Designing a small helical binder for an Imm-5-like protein

The target, an Imm-5-like domain-containing protein from Actinomycetes, posed a problem of mixed chemistry. Its site combined aromatic and aliphatic side chains with a run of arginines and nearby acidic loops, so a binder had to cover greasy surface while accommodating both signs of charge. All structures and binding outcomes here were computed, and none was measured.

Target sequence: MTDVADIRPLGSASDPRRRTASADPAGDVSNVVPLFADGALPDPEDLRLSEDDRRELVGWTIACAERLLPLFQAERPDDDRPREALAAAEAFLRGELDIDAVREKAFACHEAAREAQDPSAVAAARVCGQAVAVAHLAGHSRQVPRHTARAFPGDRSRRDEELAWQRMNIPARFDAYVYEGD

Starting binder: MLSKVELYFKADKVDRKIEKSPSLSKSTKKEGDKLFDEFIYKFLNFTIHPDNEDLRFELHSLLSQMKKALNQ

Folding the sequences together gives this model.
């Protein structure tokens, strides 16, 4: 396993293995497809990533969460907290909300999960909370497939289809960041 | 005292080690899952209320409990 080489680095190319959690991430993955020669893969040890990276990753995580939201709503049709969190994340992506408002909505999803009884509803609410929390820490994205796997107890076909959809729809440069090790 | 990002980083690493352990029981792995879920809940609350030292103490306590679970 080696670091993915930057083809045209700016400033810090002399020692790519010592890259920090700054805006210049790097990484390596087992089935890597290099991003257009000049791209750098997110550093798997950087739980923050740049704001631009977090915004792109949030786009994917809320798309994942939106597909699961009906599982929560089936048990808790009058509890809008997960739906409102996804809406807040979309508003954040449009520049209409700041990150502090998004944090509060992510927290509310985990409160909603604690009040649900059906394992599918609990998992869906946790995916919503984790998806939205990526706005301030990219590492939360790793919890999206983990909780999705818990959303379909007794229905492995639906579980596998949903996990496959998520992985097929992640922007390629984030695949190793989210799915590292598995 | 660890920063909030450092606390999350350490808890995430411990959670991954528990999950991937070949020697830990299903019961211990379920305990690890519950501890990390509670950690994330408290962590998000702490990011909203960073002046709340009780939350900071609870996060350190949860991390310690996760490390104990890993060492079972």
């Amino acid at each position: 396993m080696t670091d993915v080489a930057d083809i045209r680095p700016l400033g810090s190319a002399s020692d790519p293995r010592r890259r920090t959690a700054s805006a210049d991430p790097a990484g390596d993955v087992s089935n890597v497809v290099p991003l257009f020669a000049d791209g750098a893969l997110p550093d798997p040890e950087d739980l923050r990533l740049s704001e631009d990276d977090r915004r792109e990753l949030v786009g994917w995580t809320i798309a994942c969460a939106e597909r699961l939201l009906p599982l929560f709503q089936a048990e808790r049709p009058d509890d809008d907290r997960p739906r409102e969190a996804l809406a807040a994340a979309e508003a954040f992506l449009r520049g209409e909300l700041d990150i502090d408002a998004v944090r509060e909505k992510a927290f509310a999803c985990h409160e909603a999960a604690r009040e649900a009884q059906d394992p599918s509803a609990v998992a869906a609410a946790r995916v919503c909370g984790q998806a939205v929390a990526v706005a301030h820490l990219a590492g939360h994205s790793r919890q999206v497939p983990r909780h999705t796997a818990r959303a379909f107890p007794g229905d492995r076909s639906r579980r596998d289809e949903e996990l496959a959809w998520q992985r097929m729809n992640i922007p390629a440069r984030f695949d190793a960041y989210v799915y590292e090790g598995d | 005292m660890l920063s909030k990002v450092e606390l999350y980083f350490k808890a995430d690493k411990v959670d991954r080690k528990i999950e991937k352990s070949p020697s830990l029981s299903k019961s211990t792995k379920k305990e690890g899952d519950k501890l990390f879920d509670e950690f994330i809940y408290k962590f998000l609350n702490f990011t909203i209320h960073p002046d709340n030292e009780d939350l900071r103490f609870e996060l350190h306590s949860l991390l310690s409990q996760m490390k104990k679970a890993l060492n079972q």

The 72-residue binder met the target with two helices. The first lay against target Leu47, His140 and Arg142, while the second reached from target Arg150 to Phe107. Each step mutated the best design so far, initially the starting binder.

The first step changed aspartate 37 to serine, and predicted binding was far lower. Binder Asp37, in the second helix, had rested against target Arg126 and formed a salt bridge with it. Serine is shorter and uncharged, and the variant found no reliable placement, suggesting that the ion pair helped position the helix. The mutation was dropped.

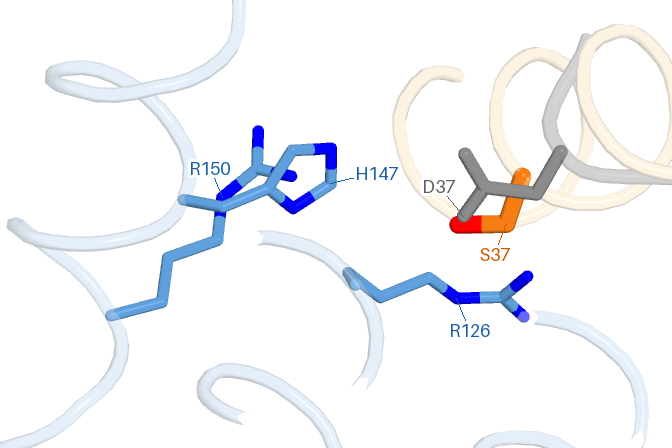
Aspartate 37 to serine near target Arg126, His147 and Arg150, with the old side chain gray, the new one orange and target residues blue. Here and below, any dashes link polar atoms that lie close in one sampled model; a bond that most other predictions lack is treated as absent in the text.

Valine 5 to glutamine, with tyrosine 41 to aspartate, likely made a much looser binder. Binder Val5 had only grazed target Arg48 and Leu137, whereas Tyr41 had covered target Phe107, His110, Glu111 and Arg114. No dependable complex emerged. Replacing that broad ring with a small acid seemed the likelier cause, though the pairing left this unproven.

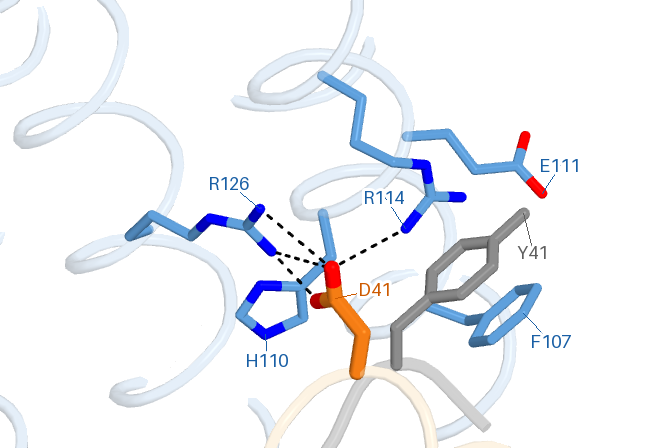
Tyrosine 41 to aspartate beside target Phe107, His110, Glu111 and Arg114.

Tyrosine 8 to glutamate, with aspartate 33 to glutamate, greatly weakened modelled binding, and the binder's position became uncertain. Its Tyr8 had lain against target Leu47 and His140, hydrogen-bonding to the latter, and its Asp33 had paired with target Arg150. The second mutation preserved charge, so suspicion fell mainly on the loss of the ring.

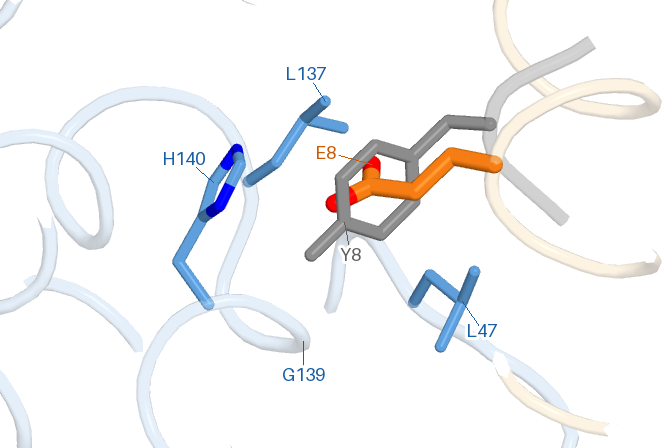
Tyrosine 8 to glutamate among target Leu47, Leu137, Gly139 and His140.

For lysine 20 to glutamine with phenylalanine 43 to leucine, the predicted change was a decrease in binding. The binder's neutral Gln20 gave up the salt bridge to target Asp182. Its Leu43 still touched target Leu137, but Tyr8 and Phe9 lost their packing with target His140 and Leu47, respectively. A new bridge from binder Asp12 to target Arg146 apparently did not compensate.

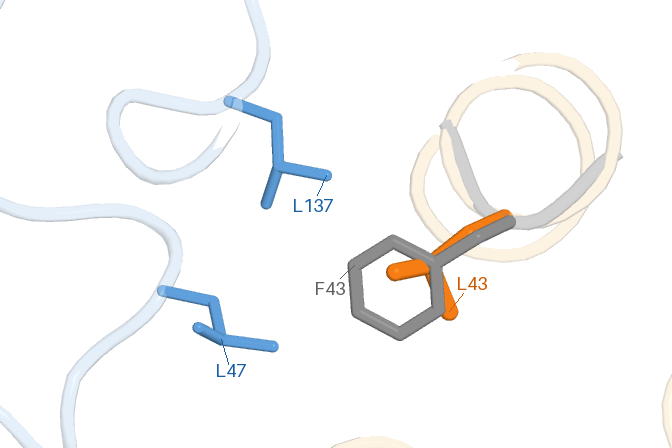
Phenylalanine 43 to leucine near target Leu47 and Leu137.

With aspartate 37 to lysine, computed binding was far lower, and no trustworthy arrangement was found. The mutation put a positive charge where the binder had paired with target Arg126. Together with the serine result, this suggested that the position needed an acid.

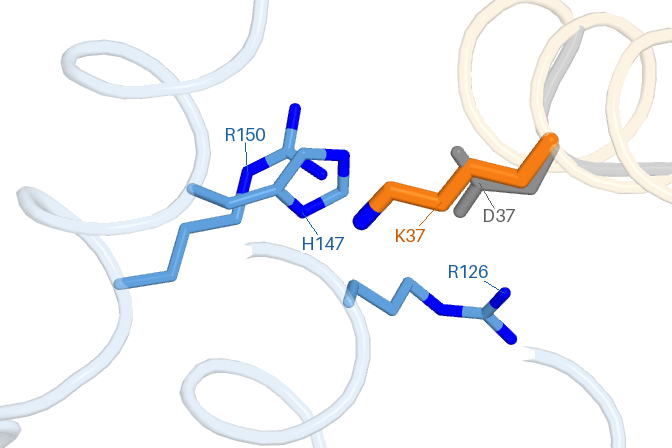
Aspartate 37 to lysine near target Arg126, His147 and Arg150.

Glutamate 19 to lysine, with phenylalanine 36 to valine, was expected to give a much looser binder. Binder Glu19 had bridged to target Arg146, and Phe36 had leaned on target Gln143. Either the charge reversal or the smaller, less helix-friendly valine could have explained why the model failed to settle on a complex. The starting binder remained the best design so far.

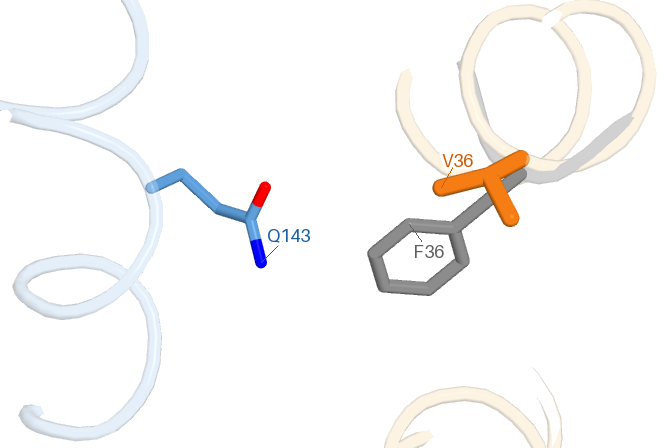
Phenylalanine 36 to valine beside target Gln143.

Lysine 13 to arginine, with leucine 44 to methionine, greatly strengthened predicted binding. Binder Leu44 had touched target Phe107 and His110, and the longer, more flexible methionine also reached target Ala106 and Ala133. Arg13 merely brushed target Leu41, where lysine had held no lasting contact. The binder shifted, its Tyr8 gaining a hydrogen bond to target Gln143 and its Arg16 a bridge to target Asp182. Fuller packing at position 44 was a plausible explanation, but neither mutation was tested alone. Both were carried forward.

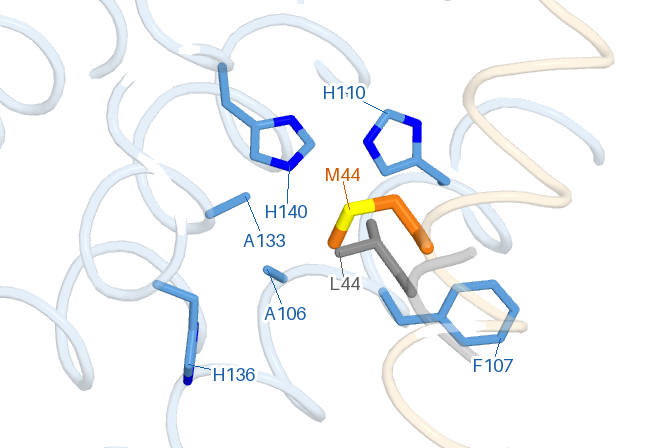
Leucine 44 to methionine among target Ala106, Phe107, His110 and Ala133.

Lysine 4 to tyrosine, with tyrosine 8 to asparagine, brought a predicted decrease in binding. The binder's new Tyr4 found target Ile7, but Asn8 kept only target Leu137, losing Gly139, His140 and the hydrogen bond to Gln143. The binder moved, and the added ring apparently could not make up for the one removed.

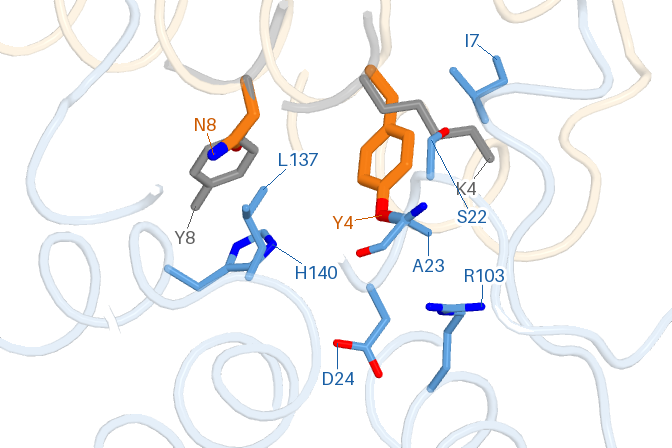
Lysine 4 to tyrosine and tyrosine 8 to asparagine, with target Ile7, Leu137 and His140.

For valine 5 to phenylalanine with phenylalanine 9 to leucine, modelled binding was lower. Binder position 5 traded target Leu47 for Arg48 while keeping Leu137, and Leu9 still touched target Leu47. As the binder shifted, its Tyr8 and Asp12 both lost hydrogen bonds to target Gln143. Redistributing bulk along the first helix may have unseated these neighbors.

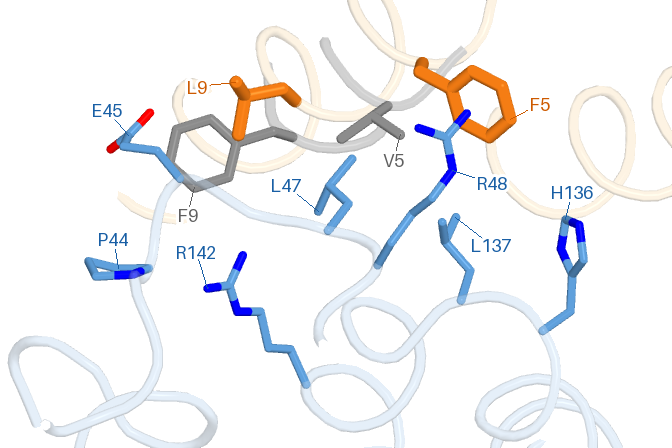
Valine 5 to phenylalanine and phenylalanine 9 to leucine, near target Leu47, Arg48 and Leu137.

Isoleucine 48 to leucine likely made a tighter binder. In the second helix, Leu48 retained contact with target Arg103 and Phe107 and added Glu104. Further away, binder Asp33 gained a salt bridge and a backbone hydrogen bond with target Arg146, though Asp37 no longer packed against target Arg126. Leucine branches farther from the backbone and suits helices better, which may have improved the fit. This became the best design so far.

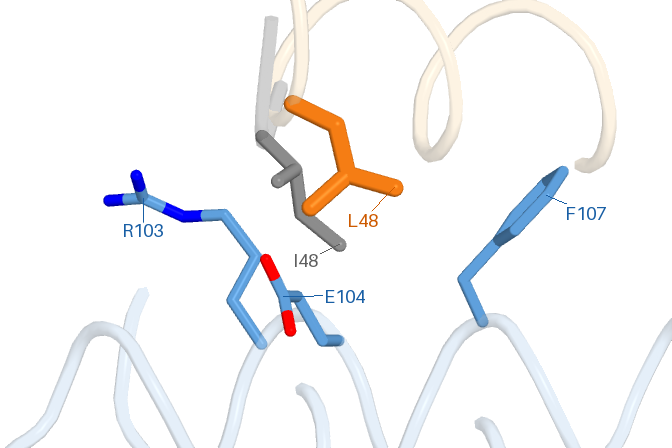
Isoleucine 48 to leucine against target Arg103, Glu104 and Phe107.

Tyrosine 41 to phenylalanine sharply weakened computed binding. Both rings lay against target Phe107, His110 and Arg114, so the contacts did not explain the loss. The hydroxyl, the only chemical difference, may have suited the polar edge of this patch.

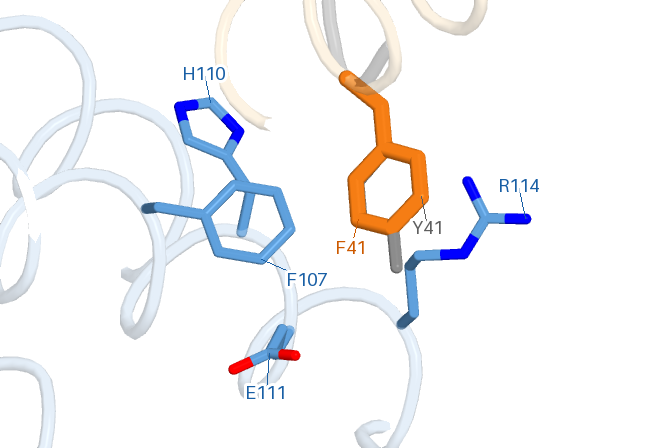
Tyrosine 41 to phenylalanine beside target Phe107, His110, Glu111 and Arg114.

Valine 5 to alanine produced essentially no change in predicted binding. The smaller side chain kept target Arg48 and let go of Leu47, suggesting that this contact contributed little. With no clear gain, valine stayed.

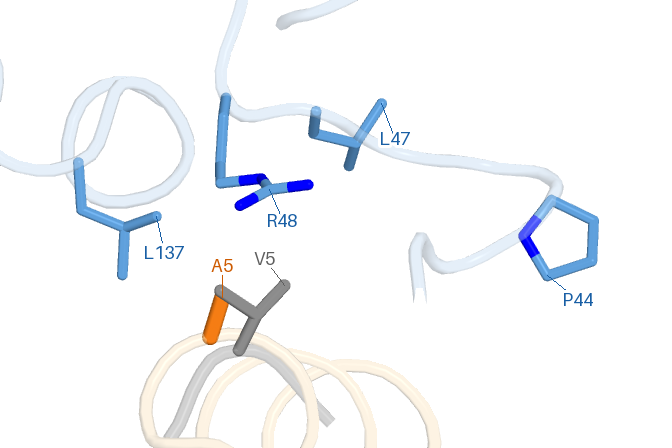
Valine 5 to alanine near target Leu47, Arg48 and Leu137.

With glutamate 6 to aspartate and lysine 17 to glutamate, modelled binding was far lower. Binder Glu6 had only skimmed target Pro44, and neither Lys17 nor the two replacements held a persistent contact. The binder nevertheless moved, its Phe9 leaving target Gly139 and its Asp33 leaving target Arg146. The cause was unclear, though a less stable first helix or the extra negative charge may have contributed.

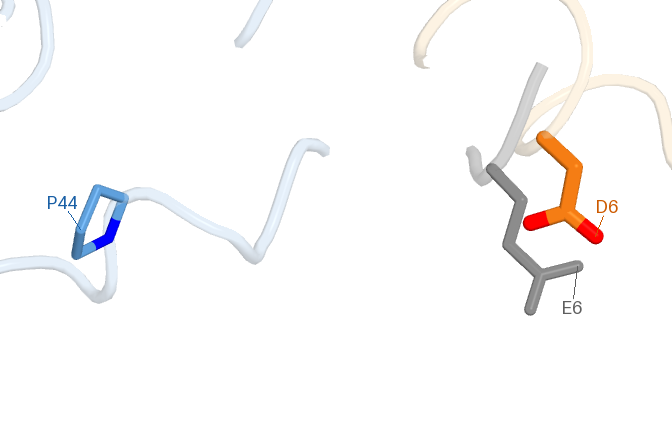
Glutamate 6 to aspartate near target Pro44.

Tyrosine 8 to methionine, with phenylalanine 9 to proline, likely made a much looser binder, and no credible complex formed. The two binder rings had together covered target Leu47, Leu137, Gly139 and His140, with Tyr8 hydrogen-bonding to Gln143 and the Gly139 backbone. Methionine could not match that bonding, and proline probably distorted the helix.

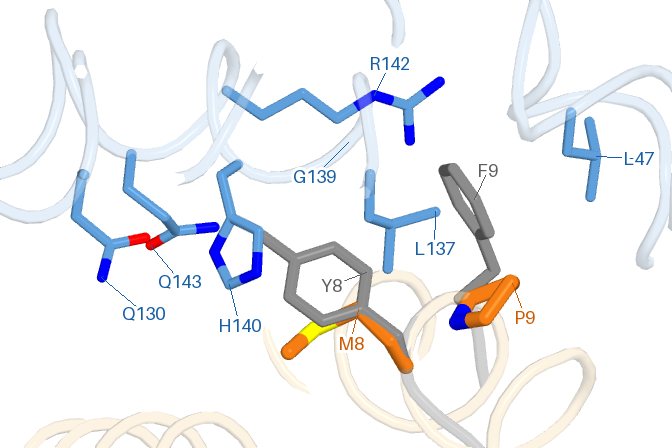
Tyrosine 8 to methionine and phenylalanine 9 to proline, near target Leu47, Leu137, Gly139 and His140.

Tyrosine 8 to glutamate, with phenylalanine 9 to tryptophan, greatly weakened predicted binding. Binder Glu8 still touched target Leu137 and hydrogen-bonded to His140, but lost Gly139 and Gln143. Trp9 left target Leu47 and Gly139 and made only glancing contact with Asp43, Glu45 and Arg142. The displaced binder also lost the bridge from its Asp12 to target Arg142. The bigger ring apparently fitted poorly, although the two effects could not be separated.

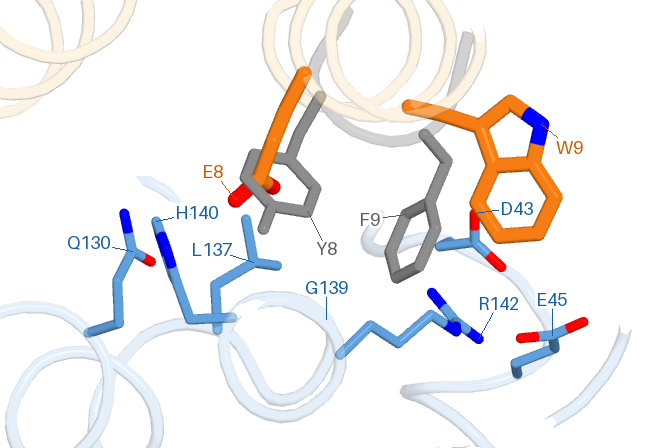
Tyrosine 8 to glutamate and phenylalanine 9 to tryptophan, with target Asp43, Glu45, Leu137, His140 and Arg142.

For arginine 16 to tryptophan with phenylalanine 36 to glycine, the computed change was a large decrease in binding. Binder Trp16 escaped a like-charge encounter with target Arg142 but exchanged Glu180 for Gly181. Gly36 lost the ring's packing on target Gln143 and Arg146, and binder Asp33 and Asp37 each lost a bond to Arg146. Glycine probably both left a gap and loosened the helix.

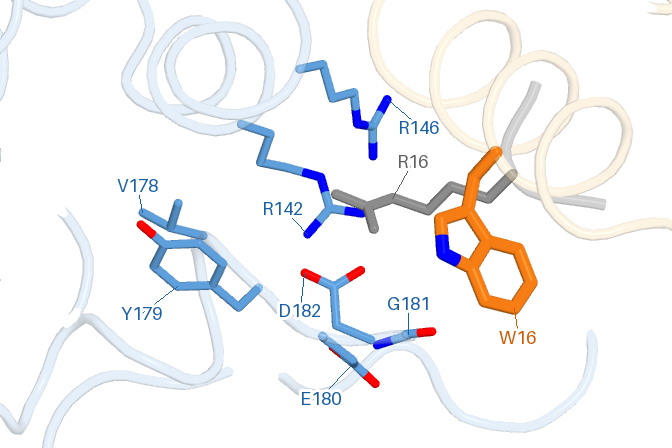
Arginine 16 to tryptophan near target Arg142, Glu180 and Gly181.

With leucine 2 to methionine and glutamate 19 to arginine, predicted binding was higher. Binder position 2, in a loop, had no stable target contact either way. Glu19 had by then lost its original partner, whereas Arg19 bridged to target Glu180. The binder shifted, and its Arg13 gained a bridge to target Asp43, although Asp15 lost one to target Arg146. Better charge matching with the acidic loops was the likelier explanation, and both mutations were kept.

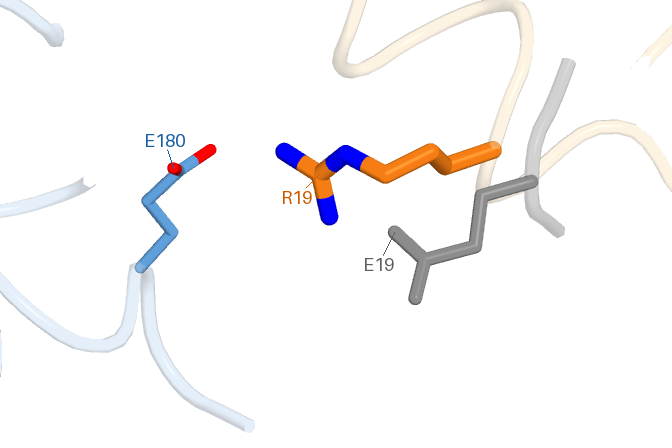
Glutamate 19 to arginine beside target Glu180.

This design was the best overall, with a confidently modelled interface and far stronger predicted binding than the start. It carried Met2, Arg13, Arg19, Met44 and Leu48.

Final binder: MMSKVELYFKADRVDRKIRKSPSLSKSTKKEGDKLFDEFIYKFMNFTLHPDNEDLRFELHSLLSQMKKALNQ

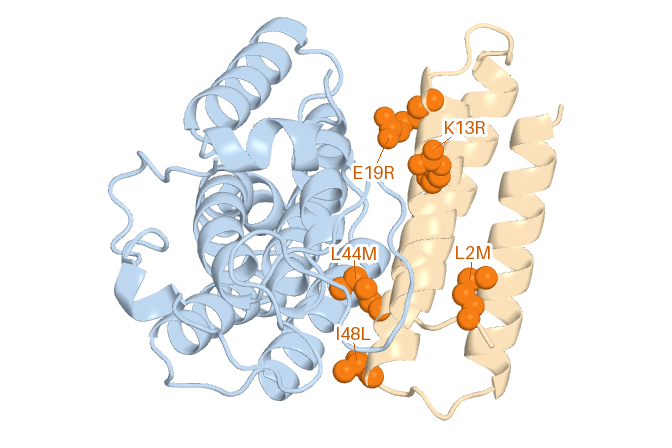
The final complex, with the target pale blue, the binder pale orange and side chains that differ from the start shown as orange spheres.

The predictions favored a binder that covered two nonpolar patches and matched the charges around them. Around target Phe107 and His110, they favored tyrosine with its hydroxyl at binder position 41, leucine at 48 and methionine at 44. Around target Leu137, Gly139 and His140, they favored tyrosine at 8 and phenylalanine at 9 and 43, with another phenylalanine at 36 against target Gln143 and Arg146. Binder acids at 33 and 37 suited target Arg146 and Arg150, the one at 37 also reaching Arg126. Basic side chains at binder positions 13, 16, 19 and 20 suited target Asp43, Glu45, Glu180 and Asp182.

Evidence was firmest at binder positions 37, 41 and 48, which were each mutated alone, as was position 5, which tolerated alanine. The other preferences rested on paired mutations and modelled contacts. The predictions argued against neutralizing or reversing the charge at 37, removing the hydroxyl at 41, shrinking the interface rings, or placing proline or glycine within the binding helices.